# Antibody mutations against a bacterial XRE family transcriptional regulator

Target, an XRE family transcriptional regulator: MPKKPPDSPILDARYWKLMKRVAANIKRVRSERRLTQEDMLSLGFERRWFQRIESGTYSVSLPTLDRLARAFKVDVSEFFHP

Starting antibody Fv, numbered sequentially along each chain: VH: QVQLVQSGAEVKKPGSSVKVSCKASGGRISFLLISWVRQAPGQGLEWMGWIIAVYDTTNYAQKFQGRVIITADESSNTAYMELNSLKSEDTAVYYCAKGHLYIPPDDGYAMYNYIEIWGQGTMVTVSS VL: DIVLTQTPLSLPVSLGDQASISCRSSQSVVDSDGDSWLHWYLQKPGQSPKLLIYKASNRASGVPDRFSGSGSGTDFTLKISRVEAEDLGVYFCSQSDPYMRVTFGAGTKLELK

Predicted structure:
């Protein structure tokens, strides 16, 4: 099971709005590349964890974004589109 | 279910190279963790390396660094292991294997695996 | 590299016996979630190895419940509650470190007395 994020003042509503934007972009790029959630399981992403990434309820790390960018064959900036 | 079928037995001379193929069915080779493990006659298992083609990533055991090249070809759904500068002690059965890959959610640098499915093995004999 | 030490190297048994095989790692094989990345394979005569136990205690699909794995950290045990003829062969433990480097134990040959 993924761990809860630490309790922190910087992880506020503005931060989670950013995570929602990043999550939406991850889902968009995955769909454009025709990658399934089952493909993500094969690439090592546990099912519930990846669902939380794409729903914007998980605080993704830069190394995780880099792995996704490699898998999707995009620059990591693609995950930050407004 | 993924299946792995390897190329046939080979007899090689010292100093030459061998390239063993591993054709996957039931899955796309680019999305599989493919490992190579060898076993000399009467001996244990020795990990040689792995490839995850979609991540553009390979890793080789230190013993084989510089002598082994592991590749994958998406169009033929086949992985390859090439071992160069063969010696008699390279006589072994060479296995390809599909692994289960795991990334811990809170540690973005770590990756773990275990082998799920083994190919049938390819005997490579190196003799003068 | 993490070294795995299996004991015994040869284990003669009679059918119906309980068998116990030990694997000790030179370093902890525990991930950040507390899971041990220590696995067991069975290689029957003339065959490829087959996954038996993954992550110390989880049986692979189709593996009978007479096989059980236990241990954490550095000391691991595989037990067979009642040995059957199809259980004969060589048992290997294996580990993955956080960089996916893999090592194997030397193997334990389970054979008839």
């Amino acid at each position: 099971m993924p761990k809860k994020p630490p309790d922190s003042p910087i992880l506020d509503a503005r931060y989670w709005k950013l995570m929602k934007r990043v999550a939406a972009n991850i889902k968009r790029v995955r769909s454009e590349r025709r990658l399934t959630q089952e493909d993500m399981l094969s690439l090592g992403f546990e099912r519930r964890w990846f669902q939380r990434i794409e729903s914007g309820t998980y605080s993704v790390s830069l190394p995780t974004l880099d792995r996704l960018a490699r898998a999707f064959k995009v620059d990591v900036s693609e995950f930050f589109h407004p | 279910q993924v299946q792995l079928v390897q190329s046939g037995a080979e007899v090689k001379k010292p100093g030459s190279s061998v390239k063993v193929s591993c054709k996957a069915s039931g899955g796309r080779i680019s999305f599989l963790l493919i490992s190579w493990v060898r076993q000399a006659p009467g001996q244990g298992l020795e990990w040689m390396g792995w490839i995850i083609a979609v991540y553009d990533t390979t890793n080789y055991a230190q013993k084989f660094q510089g002598r082994v090249i592991i590749t994958a070809d998406e169009s033929s759904n086949t992985a390859y292991m090439e071992l160069n500068s063969l010696k008699s002690e390279d006589t072994a059965v060479y296995y390809c294997a599909k692994g289960h890959l795991y990334i811990p959610p809170d540690d973005g640098y770590a990756m773990y695996n275990y082998i799920e499915i083994w190919g049938q093995g390819t005997m490579v004999t190196v003799s003068s | 590299d993490i070294v795995l030490t299996q004991t015994p190297l040869s284990l003669p048994v009679s059918l119906g016996d309980q068998a116990s095989i030990s694997c000790r790692s030179s370093q902890s094989v525990v991930d950040s979630d507390g899971d041990s990345w220590l696995h067991w394979y069975l290689q029957k005569p003339g065959q490829s190895p087959k996954l038996l136990i993954y992550k110390a205690s989880n049986r692979a699909s189709g593996v009978p419940d007479r096989f059980s794995g236990s241990g954490s950290g550095t000391d691991f045990t595989l037990k067979i509650s009642r040995v059957e003829a199809e259980d004969l062969g060589v048992y290997f433990c294996s580990q993955s470190d956080p960089y996916m480097r893999v090592t194997f134990g030397a193997g334990t040959k389970l054979e008839l007395k």

All structures and binding effects here are predictions that experiments would have to confirm.

## Variant 1

Q: What follows from heavy-chain D to N at position 56, T to S at 57 and Y to S at 109?

A: The modelled interaction stays about the same, so the starting design remains the incumbent. N56 lacks the charge for the salt bridge to target K73, and S109 gives up contacts with target P63 and R67. Position 57 has no stable contact either way. The contacts do not explain why these losses are tolerated.

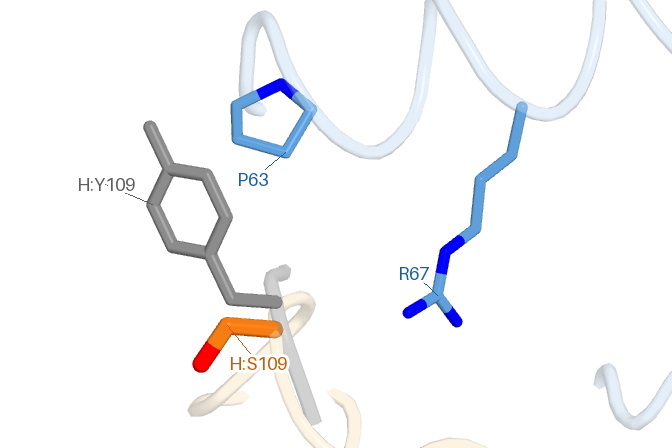
Heavy-chain Y (gray) to S (orange) at position 109, with target P63 and R67 (blue). These views use one predicted model apiece and draw its polar contacts as dashes; the text counts only contacts that most of the models share.

## Variant 2

Q: How does heavy-chain G to P at position 108 fare?

A: Predicted binding is essentially unchanged, and the incumbent stays. Proline keeps the backbone hydrogen bond to target R67 and rests against target P63, while heavy-chain Y109 loses its own bond to R67. The gain and loss may cancel.

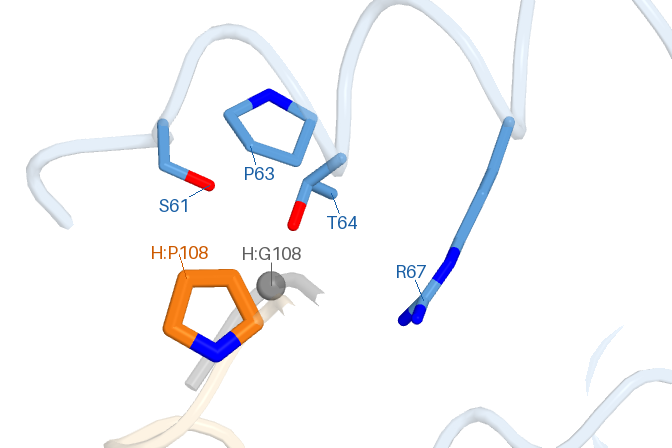
Heavy-chain G to P at position 108, with target S61, P63, T64 and R67.

## Variant 3

Q: What happens with heavy-chain D to Y at position 106 and G to L at 108?

A: The modelled interaction gets weaker, and both mutations are dropped. In the incumbent, D106 hydrogen-bonds to target Y58, and the G108 backbone to target R67. The bulkier replacements cannot be placed reliably, so their contacts are unknown.

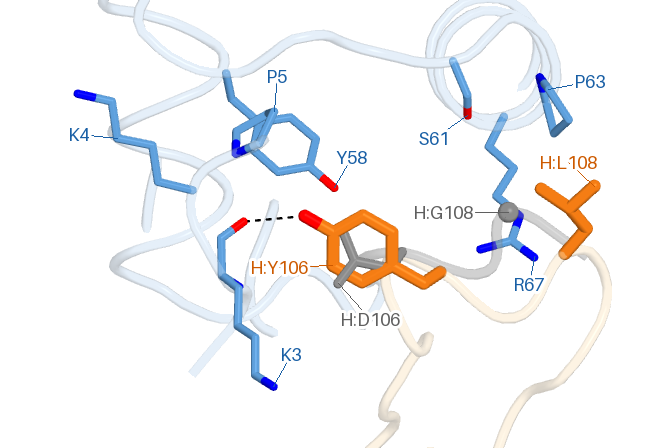
Heavy-chain D to Y at position 106 and G to L at 108, with target Y58, S61, P63 and R67.

## Variant 4

Q: What is the effect of heavy-chain I to L at position 29?

A: The modelled interaction gets stronger, making this the incumbent. Neither side chain at this CDR-H1 position stably touches the target. Elsewhere, heavy-chain D106 gains packing against target Y58, and heavy-chain Y109 gains packing and a hydrogen bond with target D66, although heavy-chain D56 loses its salt bridge. The effect is presumably indirect, perhaps through loop positioning.

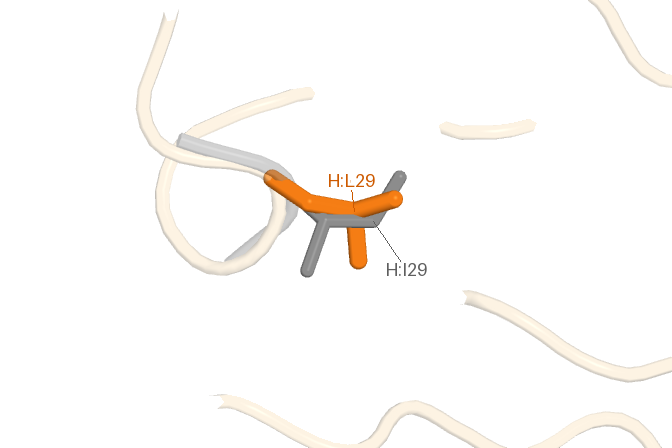
Heavy-chain I to L at position 29, with no target residue near enough to show.

## Variant 5

Q: What comes of heavy-chain S to G at position 30, A to W at 53 and V to T at 54?

A: Together they strengthen the modelled interaction, and all are carried forward. Position 30 still has no stable contact, and position 53 only grazes target K73. Threonine, similar in shape to valine, preserves packing against target L43 and A71 and the backbone hydrogen bond to K73. These contacts neither explain the gain nor single out a mutation.

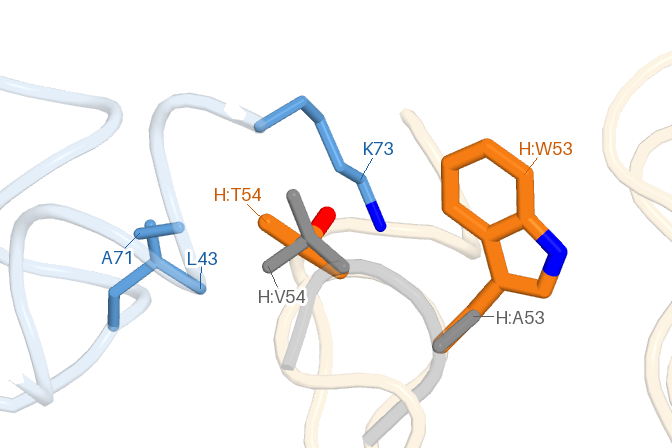
Heavy-chain A to W at position 53 and V to T at 54, with target L43, A71 and K73.

## Variant 6

Q: How do heavy-chain G to L at position 108 and Y to K at 109 fare?

A: The modelled interaction becomes much weaker, so neither is kept. L108 touches target P63 but loses the backbone hydrogen bond to target R67. K109 retains none of tyrosine's contacts with target P63, D66 and R67. Heavy-chain I103 also loses its packing against target G44, F45 and W49, suggesting that the pair disturbs CDR-H3 more widely.

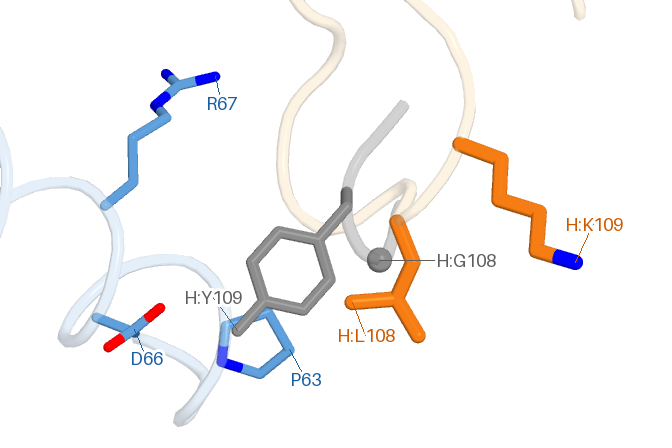
Heavy-chain G to L at position 108 and Y to K at 109, with target P63, D66 and R67.

## Variant 7

Q: What does heavy-chain Y to L at position 55 do?

A: It weakens the modelled interaction, and Y55 stays. This CDR-H2 tyrosine lies against target L43, R67 and A71 and hydrogen-bonds to the L43 backbone. Leucine keeps only the A71 contact, probably because it lacks both the ring's reach and the hydroxyl.

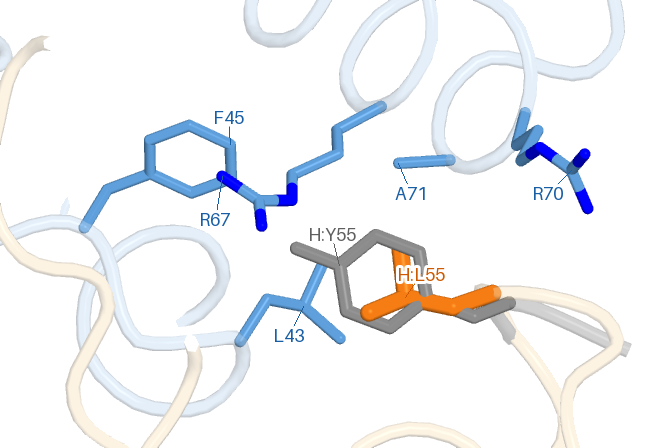
Heavy-chain Y to L at position 55, with target L43, R67, R70 and A71.

## Variant 8

Q: What results from heavy-chain D to E at position 106?

A: A much weaker modelled interaction results, leaving the incumbent in place. Aspartate hydrogen-bonds to target Y58 and S61 and sits against Y58, whereas glutamate merely brushes Y58. Their charges match, so the extra length probably carries the carboxylate out of bonding position.

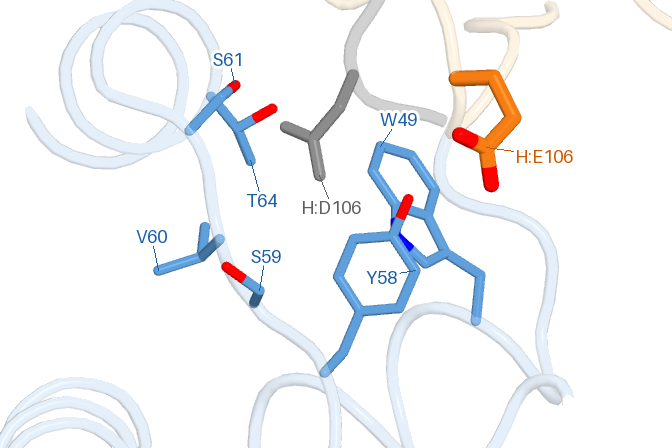
Heavy-chain D to E at position 106, with target W49, Y58, S61 and T64.

## Variant 9

Q: What happens with heavy-chain T to E at position 57 and light-chain D to S at position 33?

A: The modelled interaction strengthens, and both join the incumbent. Where T57 hardly reaches target R70, E57 forms a salt bridge with it. Light-chain position 33 has no stable contact before or after, and heavy-chain A110 loses its backbone hydrogen bond to target R67. The new charge pair is a plausible cause, though neither mutation is tested alone.

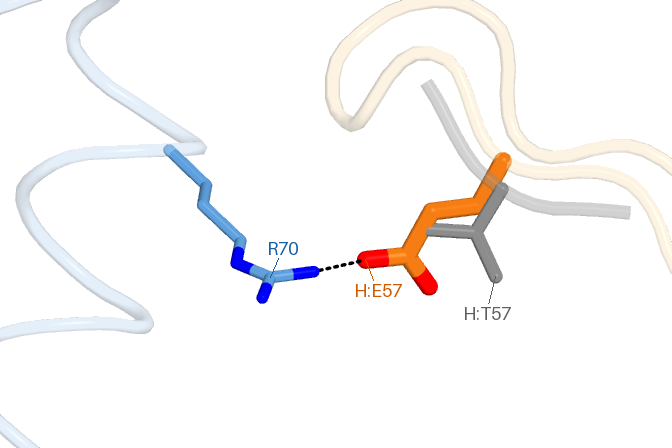
Heavy-chain T to E at position 57, with target R70.

## Variant 10

Q: How does heavy-chain M to E at position 111 compare with the incumbent?

A: Its modelled interaction is far weaker, and methionine stays. Both side chains lie against target R67, and glutamate adds a salt bridge to it, while heavy-chain Y109 loses packing against target D66. Stripping water from a carboxylate here may cost more than the salt bridge repays.

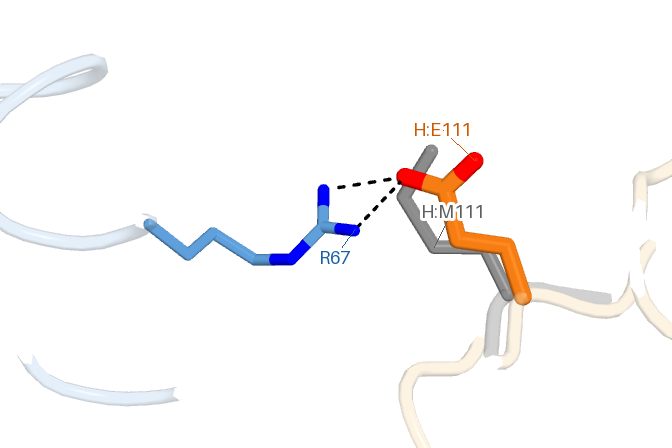
Heavy-chain M to E at position 111, with target R67.

## Variant 11

Q: What follows from heavy-chain Y to T at position 102 and Y to D at 109?

A: The modelled interaction holds roughly steady, and the incumbent is retained. Position 102 trades packing against target E46 for a faint touch on target G44. D109 loses the contacts with target D66 and only skims target P63. The contacts do not explain this tolerance, but neither tyrosine appears indispensable.

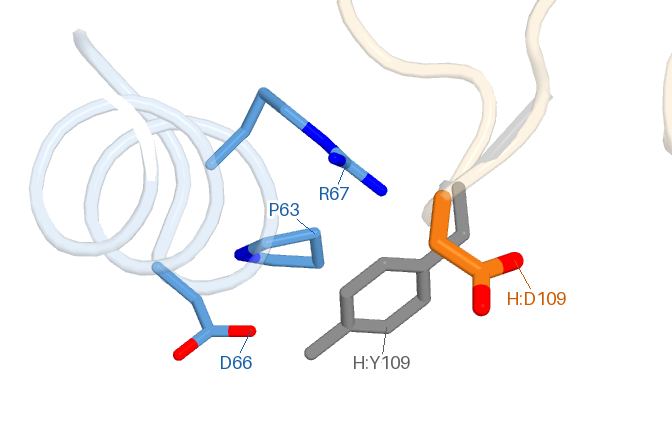
Heavy-chain Y to D at position 109, with target P63, D66 and R67.

## Variant 12

Q: What comes of heavy-chain Y to H at position 102, I to F at 103 and P to L at 104?

A: The set weakens the modelled interaction and is discarded. H102 only grazes target G44 and E46, and L104 loses proline's light touch on target W49. F103 keeps isoleucine's contacts and adds target L43, but heavy-chain Y109 loses packing against target D66. Added bulk or the loss of proline's rigidity could contribute, but the effects cannot be separated.

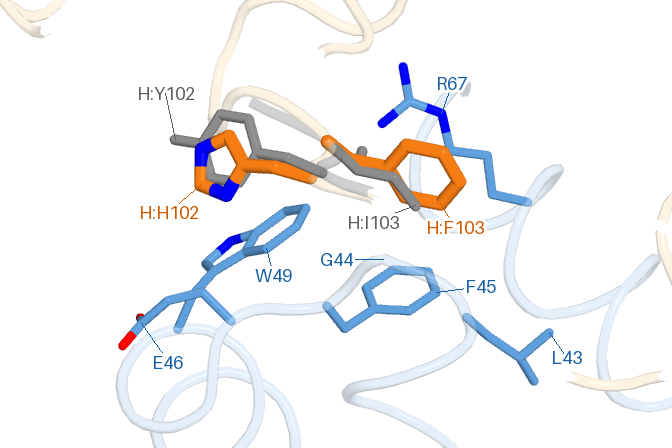
Heavy-chain Y to H at position 102 and I to F at 103, with target L43, G44, F45, E46 and W49.

## Variant 13

Q: What is the effect of heavy-chain T to V at position 54 and A to G at 110?

A: The modelled interaction gets weaker, so the incumbent stands. V54 makes the same contacts as threonine, and position 110 has no stable contact in either form. Heavy-chain Y109 again loses packing against target D66. Glycine may loosen CDR-H3, though the return to valine could also matter.

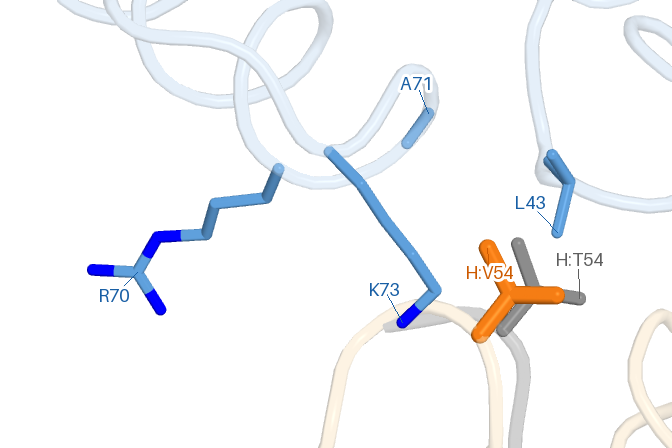
Heavy-chain T to V at position 54, with target L43, R70, A71 and K73.

## Variant 14

Q: How do heavy-chain F to W at position 31 and P to Y at 105 fare?

A: They weaken the modelled interaction sharply and are not kept. W31 meets target L35, D39 and L43, as phenylalanine does. Y105 still touches target W49, adding packing against target P2 and a backbone hydrogen bond to target Y58. Heavy-chain Y55 loses contact with target R70, but the contacts alone hardly explain so large a decline.

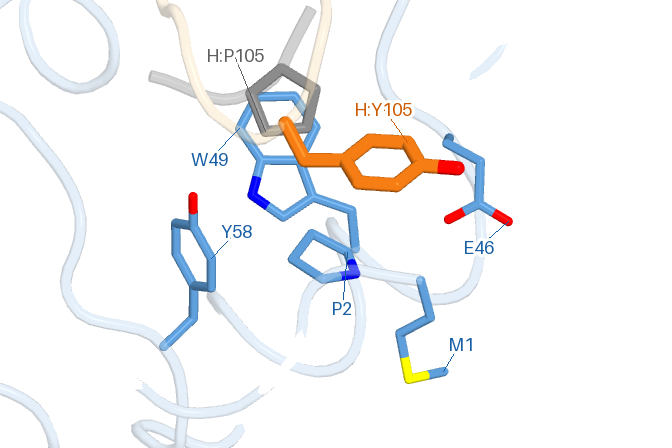
Heavy-chain P to Y at position 105, with target P2, E46, W49 and Y58.

## Variant 15

Q: What happens with heavy-chain F to H at position 31 and M to V at 111?

A: Predicted binding is weaker, and the incumbent stays. H31 keeps the contacts with target L35, D39 and L43, while V111 scarcely reaches target R67, which methionine lies against. A more polar ring beside the leucines, a shorter side chain at 111, or both may be responsible.

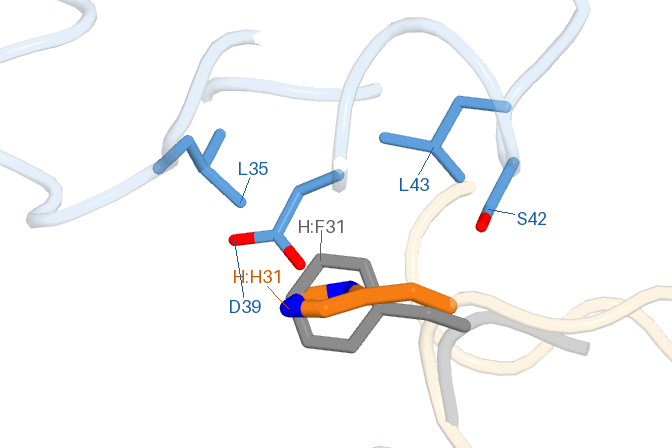
Heavy-chain F to H at position 31, with target L35, D39, S42 and L43.

## Variant 16

Q: What results from heavy-chain L to F at position 101 and I to F at 103?

A: The modelled interaction gets much weaker, and both are dropped. F101 still touches target L43 and G44. F103 retains the backbone hydrogen bond with target G44 and packing against G44, F45, W49 and R67. Unchanged contacts leave the loss unexplained, though rigid rings may fit less comfortably than the smaller aliphatic side chains.

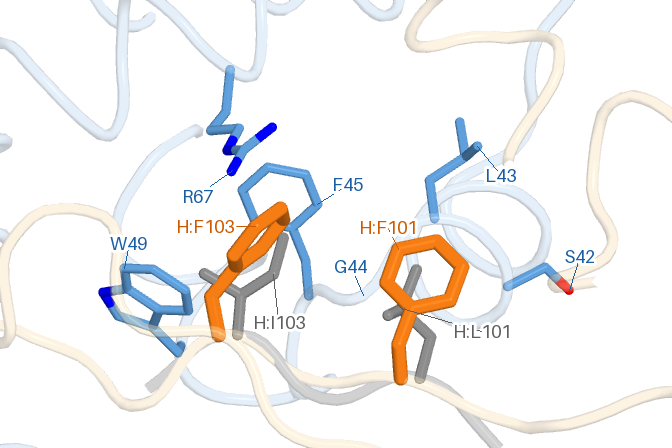
Heavy-chain L to F at position 101 and I to F at 103, with target L43, G44, F45, W49 and R67.

## What this target wants

The overall best is variant 9, with a confidently modelled interface and far stronger predicted binding than the start. It carries heavy-chain I to L at position 29, S to G at 30, A to W at 53, V to T at 54 and T to E at 57, plus light-chain D to S at 33.

Final sequence: VH: QVQLVQSGAEVKKPGSSVKVSCKASGGRLGFLLISWVRQAPGQGLEWMGWIIWTYDETNYAQKFQGRVIITADESSNTAYMELNSLKSEDTAVYYCAKGHLYIPPDDGYAMYNYIEIWGQGTMVTVSS VL: DIVLTQTPLSLPVSLGDQASISCRSSQSVVDSSGDSWLHWYLQKPGQSPKLLIYKASNRASGVPDRFSGSGSGTDFTLKISRVEAEDLGVYFCSQSDPYMRVTFGAGTKLELK

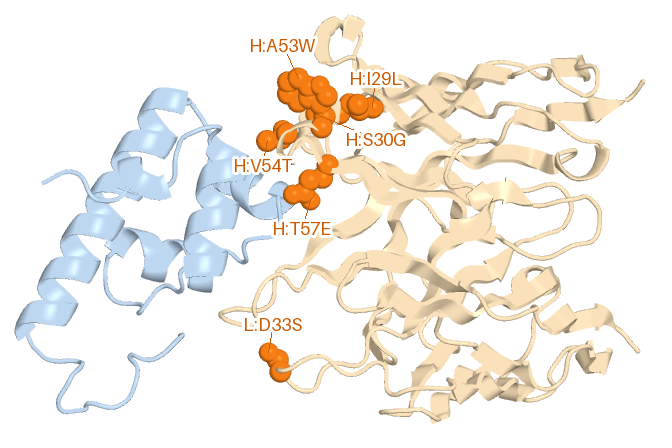
The final complex, with the target pale blue, the antibody pale orange and side chains that differ from the start as orange spheres.

The predictions favor a heavy-chain interface that covers the target surface around L43, G44 and W49 with hydrophobic side chains: F31, aliphatic L101 and I103, and compact P105. Heavy-chain T54 and Y55 add packing and hydrogen bonds, with tyrosine preferred over leucine at 55. Acidic residues suit particular heavy-chain sites: short D106 beside target Y58 and S61, and probably E57 opposite target R70. Against target R67, long, neutral heavy-chain M111 is favored. Heavy-chain Y102 and Y109 touch the target but appear more replaceable.

In the heavy chain, the predictions argue most clearly against glutamate at 106 or 111. On evidence from combined mutations only, they also discourage phenylalanine at 101 and 103, larger rings at 31 and 105, and leucine at 108. An added contact, even a salt bridge, does not by itself mean stronger predicted binding.